# Design review: a minibinder against a uL6 domain protein

The target is a large ribosomal subunit protein uL6 alpha-beta domain-containing protein from flowering plants (Magnoliopsida). The sequence used may represent a single domain.

Target sequence: MSIEAKYFRFLKIVGVGFKARAEAGGRMLFLKLGYSHEVELTVPPAVRVFCFKPNIVCCTGIHLQRVAQFAASVRSCKPPEVYKGKGILYLDEVVKKKPGKKSK

The site is a set of strands and adjoining loops bearing aromatic, aliphatic and charged side chains. The binder, 87 residues long, meets it with its second and third helices and the loop between them.

Starting design: GIRRELRRIRRIARRGVKRLKKFKGSALAKFYIRNIRKNARIFVRMVEEDLEQGLDEENRFTEESVRKFRRLFRSMVRDNIRDVEAQ

Structure prediction before any mutation:
Amino acid sequence: MSIEAKYFRFLKIVGVGFKARAEAGGRMLFLKLGYSHEVELTVPPAVRVFCFKPNIVCCTGIHLQRVAQFAASVRSCKPPEVYKGKGILYLDEVVKKKPGKKSK
Amino acid sequence: GIRRELRRIRRIARRGVKRLKKFKGSALAKFYIRNIRKNARIFVRMVEEDLEQGLDEENRFTEESVRKFRRLFRSMVRDNIRDVEAQ
């Protein structure tokens, strides 16, 4: 029972006020992504989610393809934008940014 | 505290990698070694950066959240080793 997680997939949420929280023991995921409503995702039985802090989502499970599939669903809720990089990214993702508009 | 938990995570990764390296020629062992190193590095780096930034309590890692990851990570490493040993 305590060994049900064999794979991890981390996502980072980038953007002012963007947050995630996990509910129902990791079976529901709620995302604040700047829309007028929270995005609600039902986590499938083979996957559990943990938010170790509000801008980090960890997808875990014993089935690699199912974990990867759910992580992709989360990312697609707000794919990263190319200029400022706001959105949901895999932690190991390299976002190809266009030059020219740095403010800091 | 949190830094002790981070040291434990690093130790789990080092010991797991050492055990898996004994299975030369195993593609599964090589995959698990890469994955163990990657996940440990990613998580520890996130926590260390969080500690350096001095964020408020609501927006930072807690000892409990780091300990939860350590427990999950140890379970994953154990299962990875079992998979390789069983092949």

All structures and outcomes here come from computational prediction, and none has been measured. Each round edits the current lead, meaning the best design so far, beginning with the starting design.

## The aromatic face and its borders

Round 1 combines K38Y and L72V. The variant's affinity for the target is estimated to be far lower than that of the current lead. In the lead, binder Lys38 forms a salt bridge with target Asp92, though it also lies near the like-charged target Arg9. Binder Leu72 rests against target Phe50 and Phe52. The variant cannot be placed reliably, so its contacts are unknown. Losing the charge pair, shortening a hydrophobic side chain, or both could be responsible.

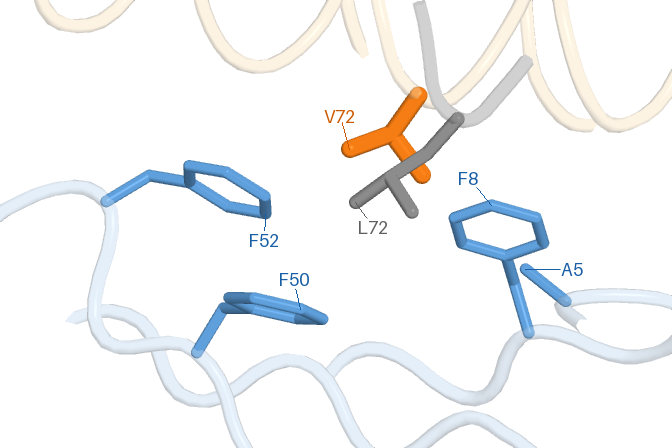
L72V beside target Ala5, Phe8, Phe50 and Phe52, with the old side chain gray, the new one orange and target residues blue. Dashes in these pictures mark polar contacts in a single prediction; the discussion ignores those that don't recur across predictions.

Round 2 makes K68L in helix 3. This binder is predicted to outbind the current lead, and the edit is carried forward. Both side chains lie against target Phe50 and Phe52, but leucine probably suits the rings better because it covers them without bringing a charge to a nonpolar surface. Nearby, binder Ser65 gains contact with target Phe52 and a hydrogen bond to its backbone.

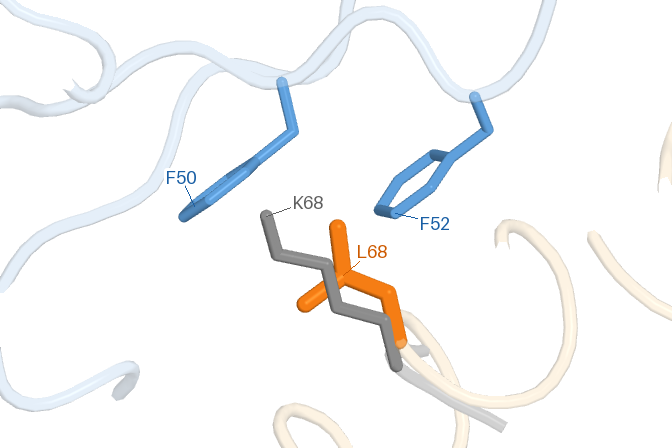
K68L with target Phe50 and Phe52.

Round 3 pairs N59H with F73K. Computed scoring places the pair far below the current lead. Binder Asn59, in the loop, hydrogen bonds to the backbone of target Asn55, while binder Phe73 leans on target Phe8. No dependable arrangement emerges for the variant. Putting a charge beside the aromatic face is a plausible cost, but the loop edit may contribute too.

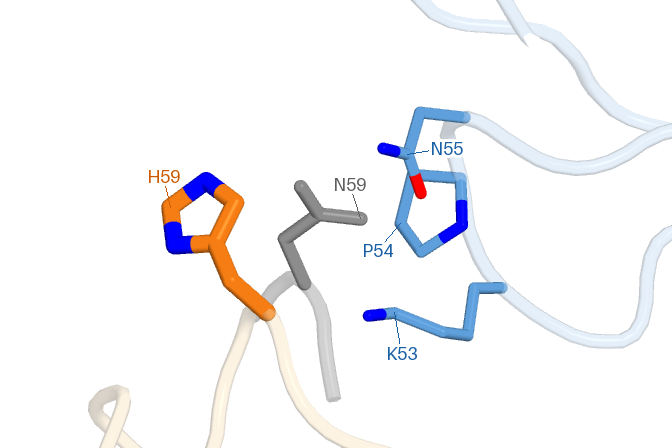
N59H with target Lys53, Pro54 and Asn55.

Round 4 introduces N35L and M76A. Estimated affinity is higher than that of the current lead, and both edits are kept. In helix 2, Asn35 has no stable partner, whereas Leu35 reaches the ring of target Tyr7. In helix 3, Ala76 retains methionine's contacts with target Lys6 and Phe8 but not Ala5. The backbone of binder Asn59 gains a hydrogen bond to target Lys53, and binder Phe73 loses its packing against target Phe8. New hydrophobic cover and a less crowded helix may each help, though their effects cannot be separated.

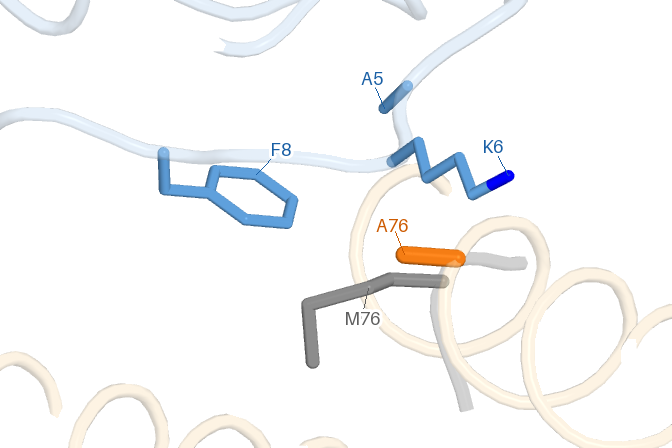
M76A with target Ala5, Lys6 and Phe8.

## The strand from target Lys6 to Phe8

Round 5 tries L35Y. The binder is expected to underperform the current lead. Tyrosine still meets target Tyr7 and adds a hydrogen bond to the backbone of target Phe8, but binder Asp79 loses its salt bridge to target Lys6. The added bond apparently does not repay the cost of accommodating a larger, more polar side chain.

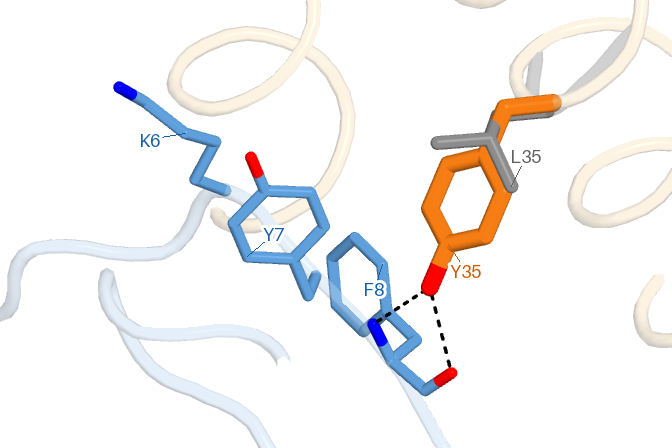
L35Y with target Lys6, Tyr7 and Phe8.

Round 6 combines A76Y and N80W. The prediction puts this variant far below the current lead. Tyr76 keeps alanine's contacts with target Lys6 and Phe8 and hydrogen bonds to target Thr60. Trp80, like the asparagine before it, only grazes Lys6. Meanwhile binder Phe69 parts from target Phe10, and binder Leu72 from target Ile3 and Ala5, suggesting that the added bulk unseats helix 3.

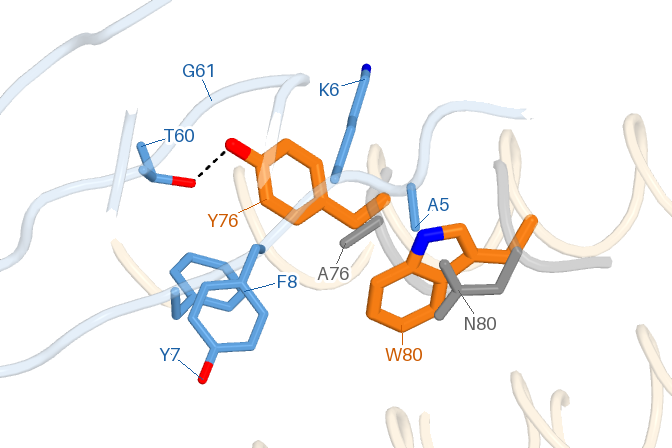
A76Y and N80W with target Ala5 through Phe8, Thr60 and Gly61.

## The binder loop and helix 3

Round 7 makes D50Q and R60W. Affinity is estimated to fall far short of the current lead's. Binder Asp50 forms a salt bridge with target Lys53, which binder Arg60 only brushes. Neutral glutamine cannot preserve that charge pair, but the variant's placement is too uncertain to trace the result to either edit.

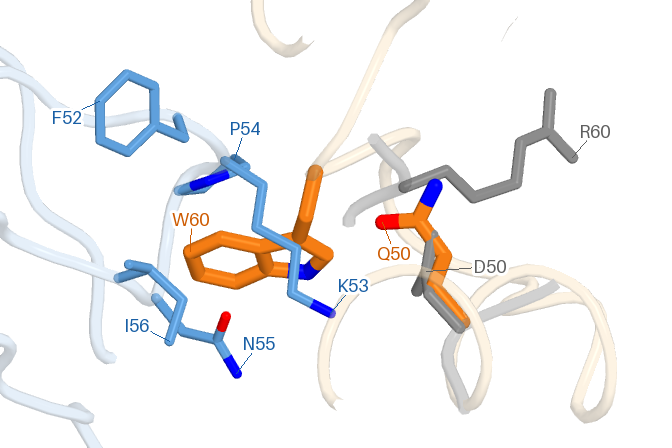
R60W and D50Q, with the variant laid onto the earlier design's pose, beside target Phe52 through Ile56.

Round 8 makes N59D and N80Q. This binder is predicted to outbind the current lead by a wide margin, and both edits are carried forward. Gln80, one methylene longer than asparagine, turns a marginal contact into a hydrogen bond with the backbone of target Lys6. Asp59 keeps its backbone hydrogen bond to target Lys53 and gives up contact with target Asn55. Its negative charge may complement the lysine, although no salt bridge appears. Elsewhere, binder Tyr32 now packs against and hydrogen bonds to target Tyr7, and binder Ala76 reaches target Ala5. The gain belongs to the pair of edits.

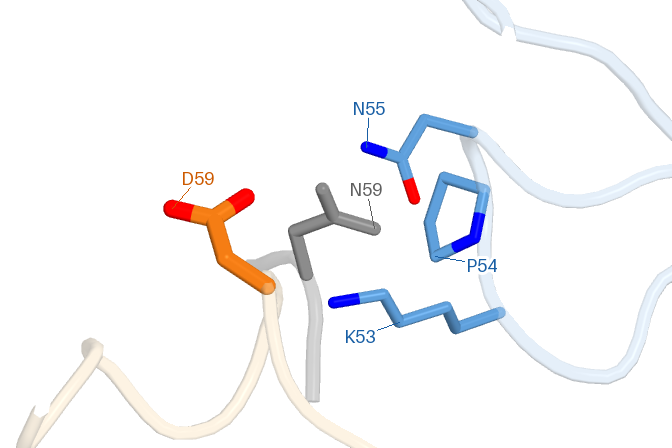
N59D with target Lys53, Pro54 and Asn55.

Round 9 tests F73Y. Computed scoring places it about level with the current lead, which stays unchanged. Either ring makes only glancing contact with target Phe8, so the added hydroxyl seems to have little to gain or disturb.

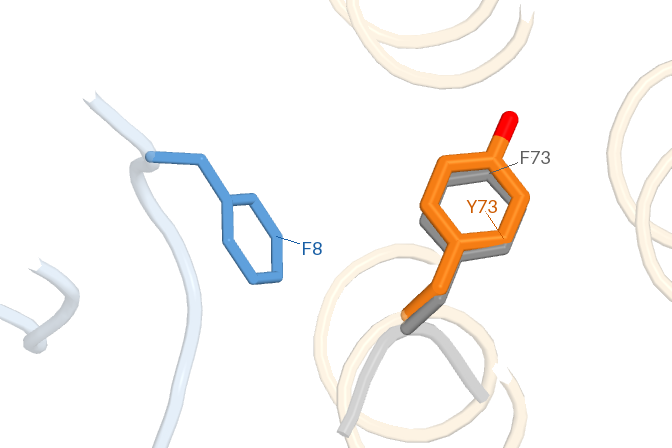
F73Y with target Phe8.

Round 10 pairs I42L with A76M. The variant's estimated affinity is far lower than the current lead's. Leu42 keeps isoleucine's contact with target Leu91 but trades target Phe10 for Asp92, a poorer partner for a hydrocarbon. Met76 touches the same residues as alanine. Binder Leu68 loses target Phe50, binder Leu72 loses target Ala5, and binder Tyr32 loses its hydrogen bond. Altered branching at 42 or renewed bulk at 76 could be disturbing the fit.

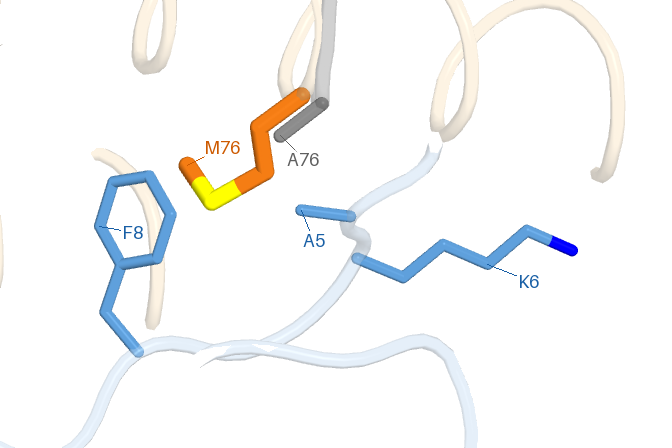
A76M with target Ala5, Lys6 and Phe8.

## Around target Lys6 and Phe52

Round 11 makes D83Y, near the end of helix 3. The binder is modelled as underperforming the current lead. Asp83 forms a salt bridge with target Lys6, whereas tyrosine scarcely reaches it, and binder Leu72 and Ala76 both lose target Ala5. This single edit suggests that the acid helps hold this end of the helix in place.

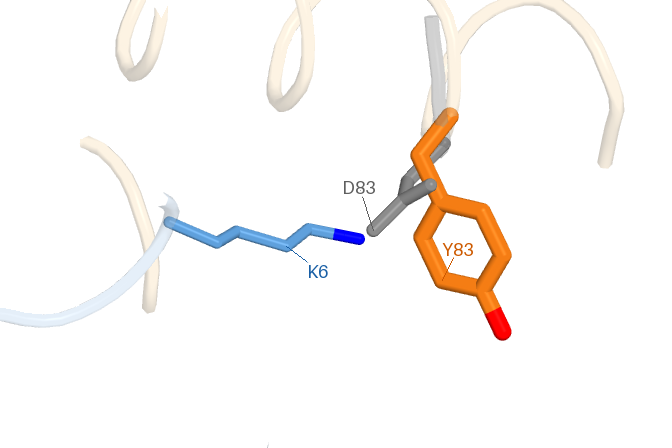
D83Y with target Lys6.

Round 12 combines F61G and S75E. The pair is predicted to rank far below the current lead. Binder Phe61 lies against target Phe52 and Lys53, and glycine keeps neither contact. Position 75 remains peripheral. Binder Met46 also loses target Phe10, binder Leu72 loses target Phe52, and binder Asp59 loses its backbone hydrogen bond. Removing the ring and loosening the loop is the likelier cause, though it is not isolated.

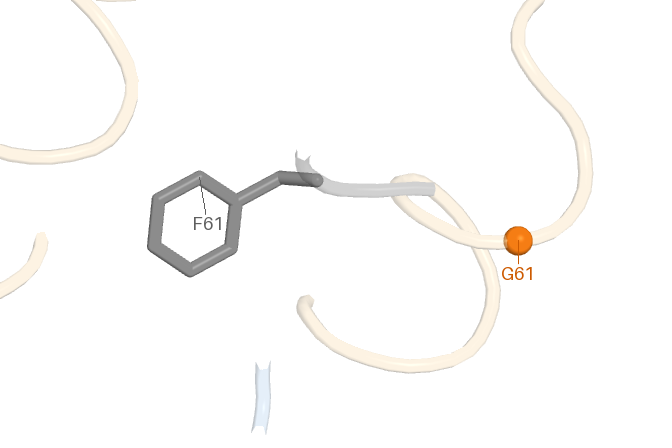
F61G, with the old binder laid onto the new pose and no target residue close enough to be drawn.

Round 13 introduces D79Y and Q80D. Affinity is estimated to be lower than that of the current lead. Tyr79 keeps aspartate's contact with target Lys6 and adds target Ile62, but the shorter Asp80 loses the hydrogen bond to the Lys6 backbone. Binder Tyr32 also switches from target Tyr7 to Lys6. The new contacts apparently do not make up for those lost.

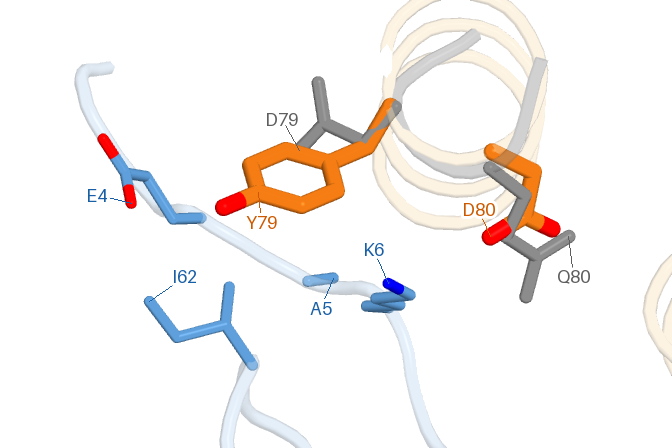
D79Y and Q80D with target Glu4, Ala5, Lys6 and Ile62.

Round 14 makes R11K and S65G. This binder is expected to bind more weakly than the current lead. Position 11, in helix 1, has no lasting target contact with either side chain. Gly65 gives up serine's hydrogen bond to the backbone of target Phe52 and most of its packing there. That loss, along with glycine's tendency to destabilize helices, is the more plausible explanation.

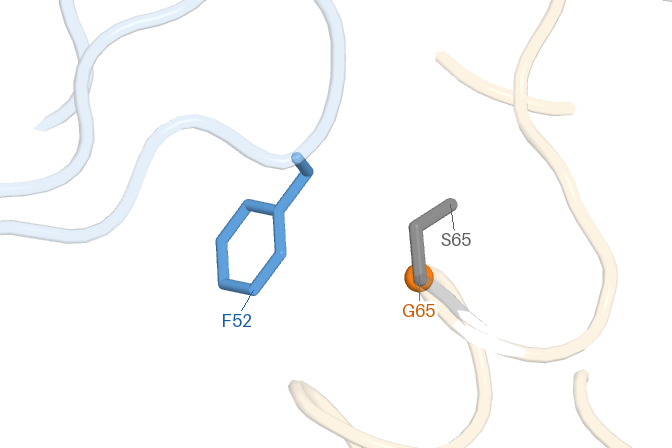
S65G with target Phe52.

Round 15 pairs Y32N with Q80F. Computed scoring leaves the variant roughly level with the current lead, and neither edit is kept. Asn32 loses tyrosine's hydrogen bond and packing with target Tyr7. Phe80 replaces glutamine's bond to the target backbone with packing against target Lys6 and Tyr7. The new ring may compensate by covering the same strand from the other helix.

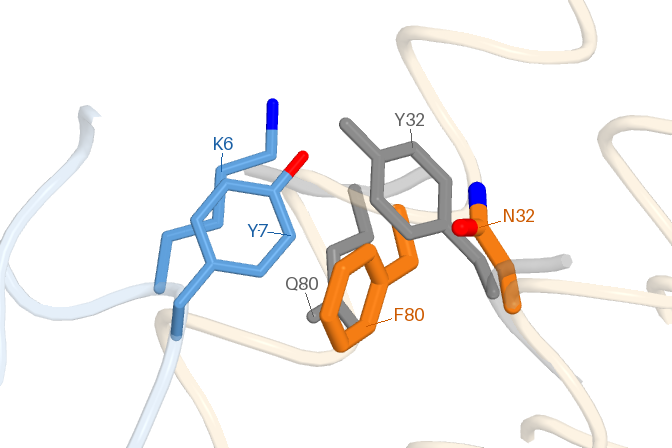
Q80F and Y32N with target Lys6 and Tyr7.

Round 16 combines Q80D and D83W. Estimated affinity is far below that of the current lead. Asp80 takes over the salt bridge to target Lys6 at the expense of glutamine's hydrogen bond, while Trp83 finds no consistent partner. Binder Tyr32 leaves target Tyr7, and binder Lys38 loses its salt bridge to target Asp92. Simply having an acid near Lys6 seems insufficient.

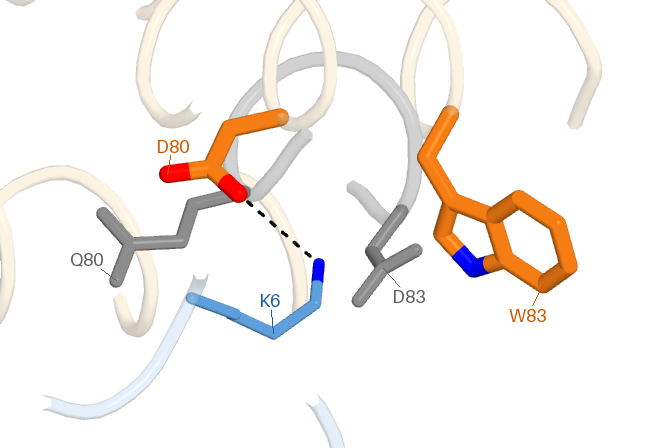
Q80D and D83W with target Lys6.

## The center and rim of the interface

Round 17 makes N39Q and F69M. The binder is predicted to roughly match the current lead, which is retained. Gln39 meets target Phe8 as asparagine does. Met69 keeps target Phe52 but lacks phenylalanine's contacts with target Phe8 and Phe10. Binder Ile42 loses target Leu91, and binder Ser65 loses its hydrogen bond. However, binder Phe43 gains target Phe8 and binder Phe61 gains target Ile56, so neighboring rings may be making up the difference.

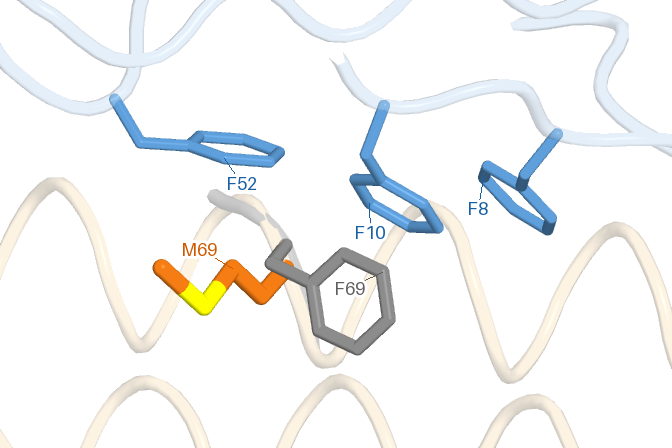
F69M with target Phe8, Phe10 and Phe52.

Round 18 introduces Y32R and D59E. The prediction places this pair far below the current lead. Arg32 abandons tyrosine's contacts with target Tyr7 and puts a positive charge near target Lys6, while Glu59 preserves the backbone hydrogen bond to target Lys53. Repulsion, with no Phe80 to compensate, could explain the contrast with round 15, although the longer acid at 59 may also matter.

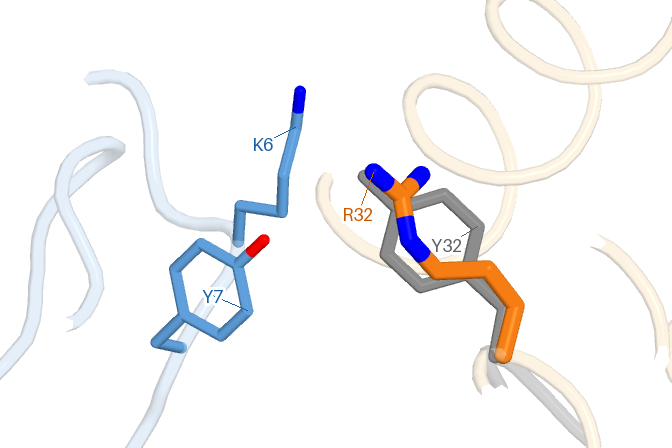
Y32R with target Lys6 and Tyr7.

Round 19 combines V44I and S75N. The variant's affinity is estimated to be close to that of the current lead, and neither edit is kept. Neither valine nor isoleucine at 44 engages the target steadily, and both serine and asparagine at 75 merely skim target Ile3 and Ala5, consistent with the lack of effect.

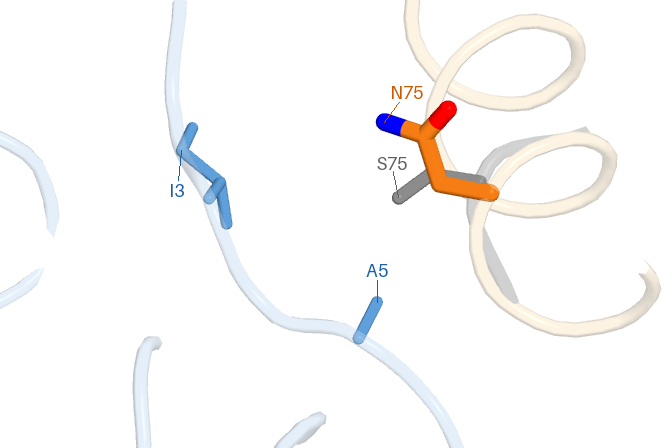
S75N with target Ile3 and Ala5.

## The interface as a whole

The best design overall is the lead from round 8, carrying N35L, N59D, K68L, M76A and N80Q. It is predicted to bind far better than the starting design, and its interface is modelled with confidence.

Final design: GIRRELRRIRRIARRGVKRLKKFKGSALAKFYIRLIRKNARIFVRMVEEDLEQGLDEEDRFTEESVRLFRRLFRSAVRDQIRDVEAQ

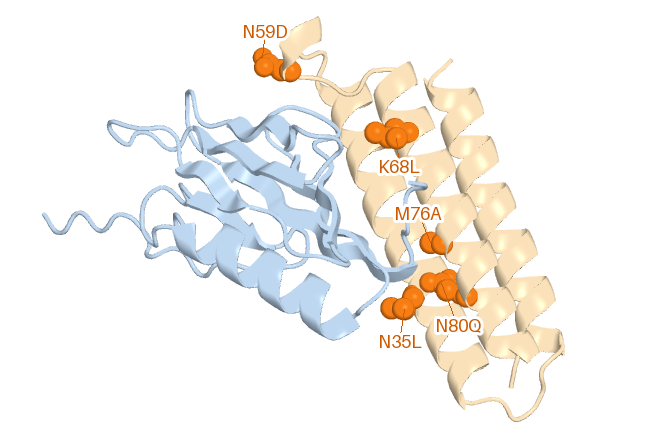
The final complex, with the target pale blue, the binder pale orange and side chains that differ from the start as orange spheres.

The predictions favor a hydrophobic binder surface over target Phe8, Phe10, Phe50, Phe52, Ile56 and Leu91. Binder Ile42, Phe43, Met46, Phe61, Leu68, Phe69 and Leu72 supply it, and the preference for leucine over lysine at 68 is the most direct evidence. Along the target's Lys6 to Phe8 strand, the favored binder has leucine at 35, a small residue at 76, and Tyr32 with Gln80, although Asn32 with Phe80 does about as well.

Around that core, the predictions favor complementary polar groups. Binder Asp83 pairs with target Lys6, binder Asp50 with target Lys53, and binder Lys38 with target Asp92. Binder Ser65 and Gln80 bond to the target backbone, and the backbone of binder Asp59 holds the loop against Lys53. Binder positions 44, 73 and 75 tolerate conservative edits, as do 39 and 69 when changed together.

The predictions disfavor tyrosine at binder positions 35 and 83. Less certainly, because the evidence comes from paired edits, they also argue against bulk at 76, glycine at 61 or 65, aspartate at 80, removal of the charges at 38 or 50, and positive charge beside the target's aromatic face or its Lys6.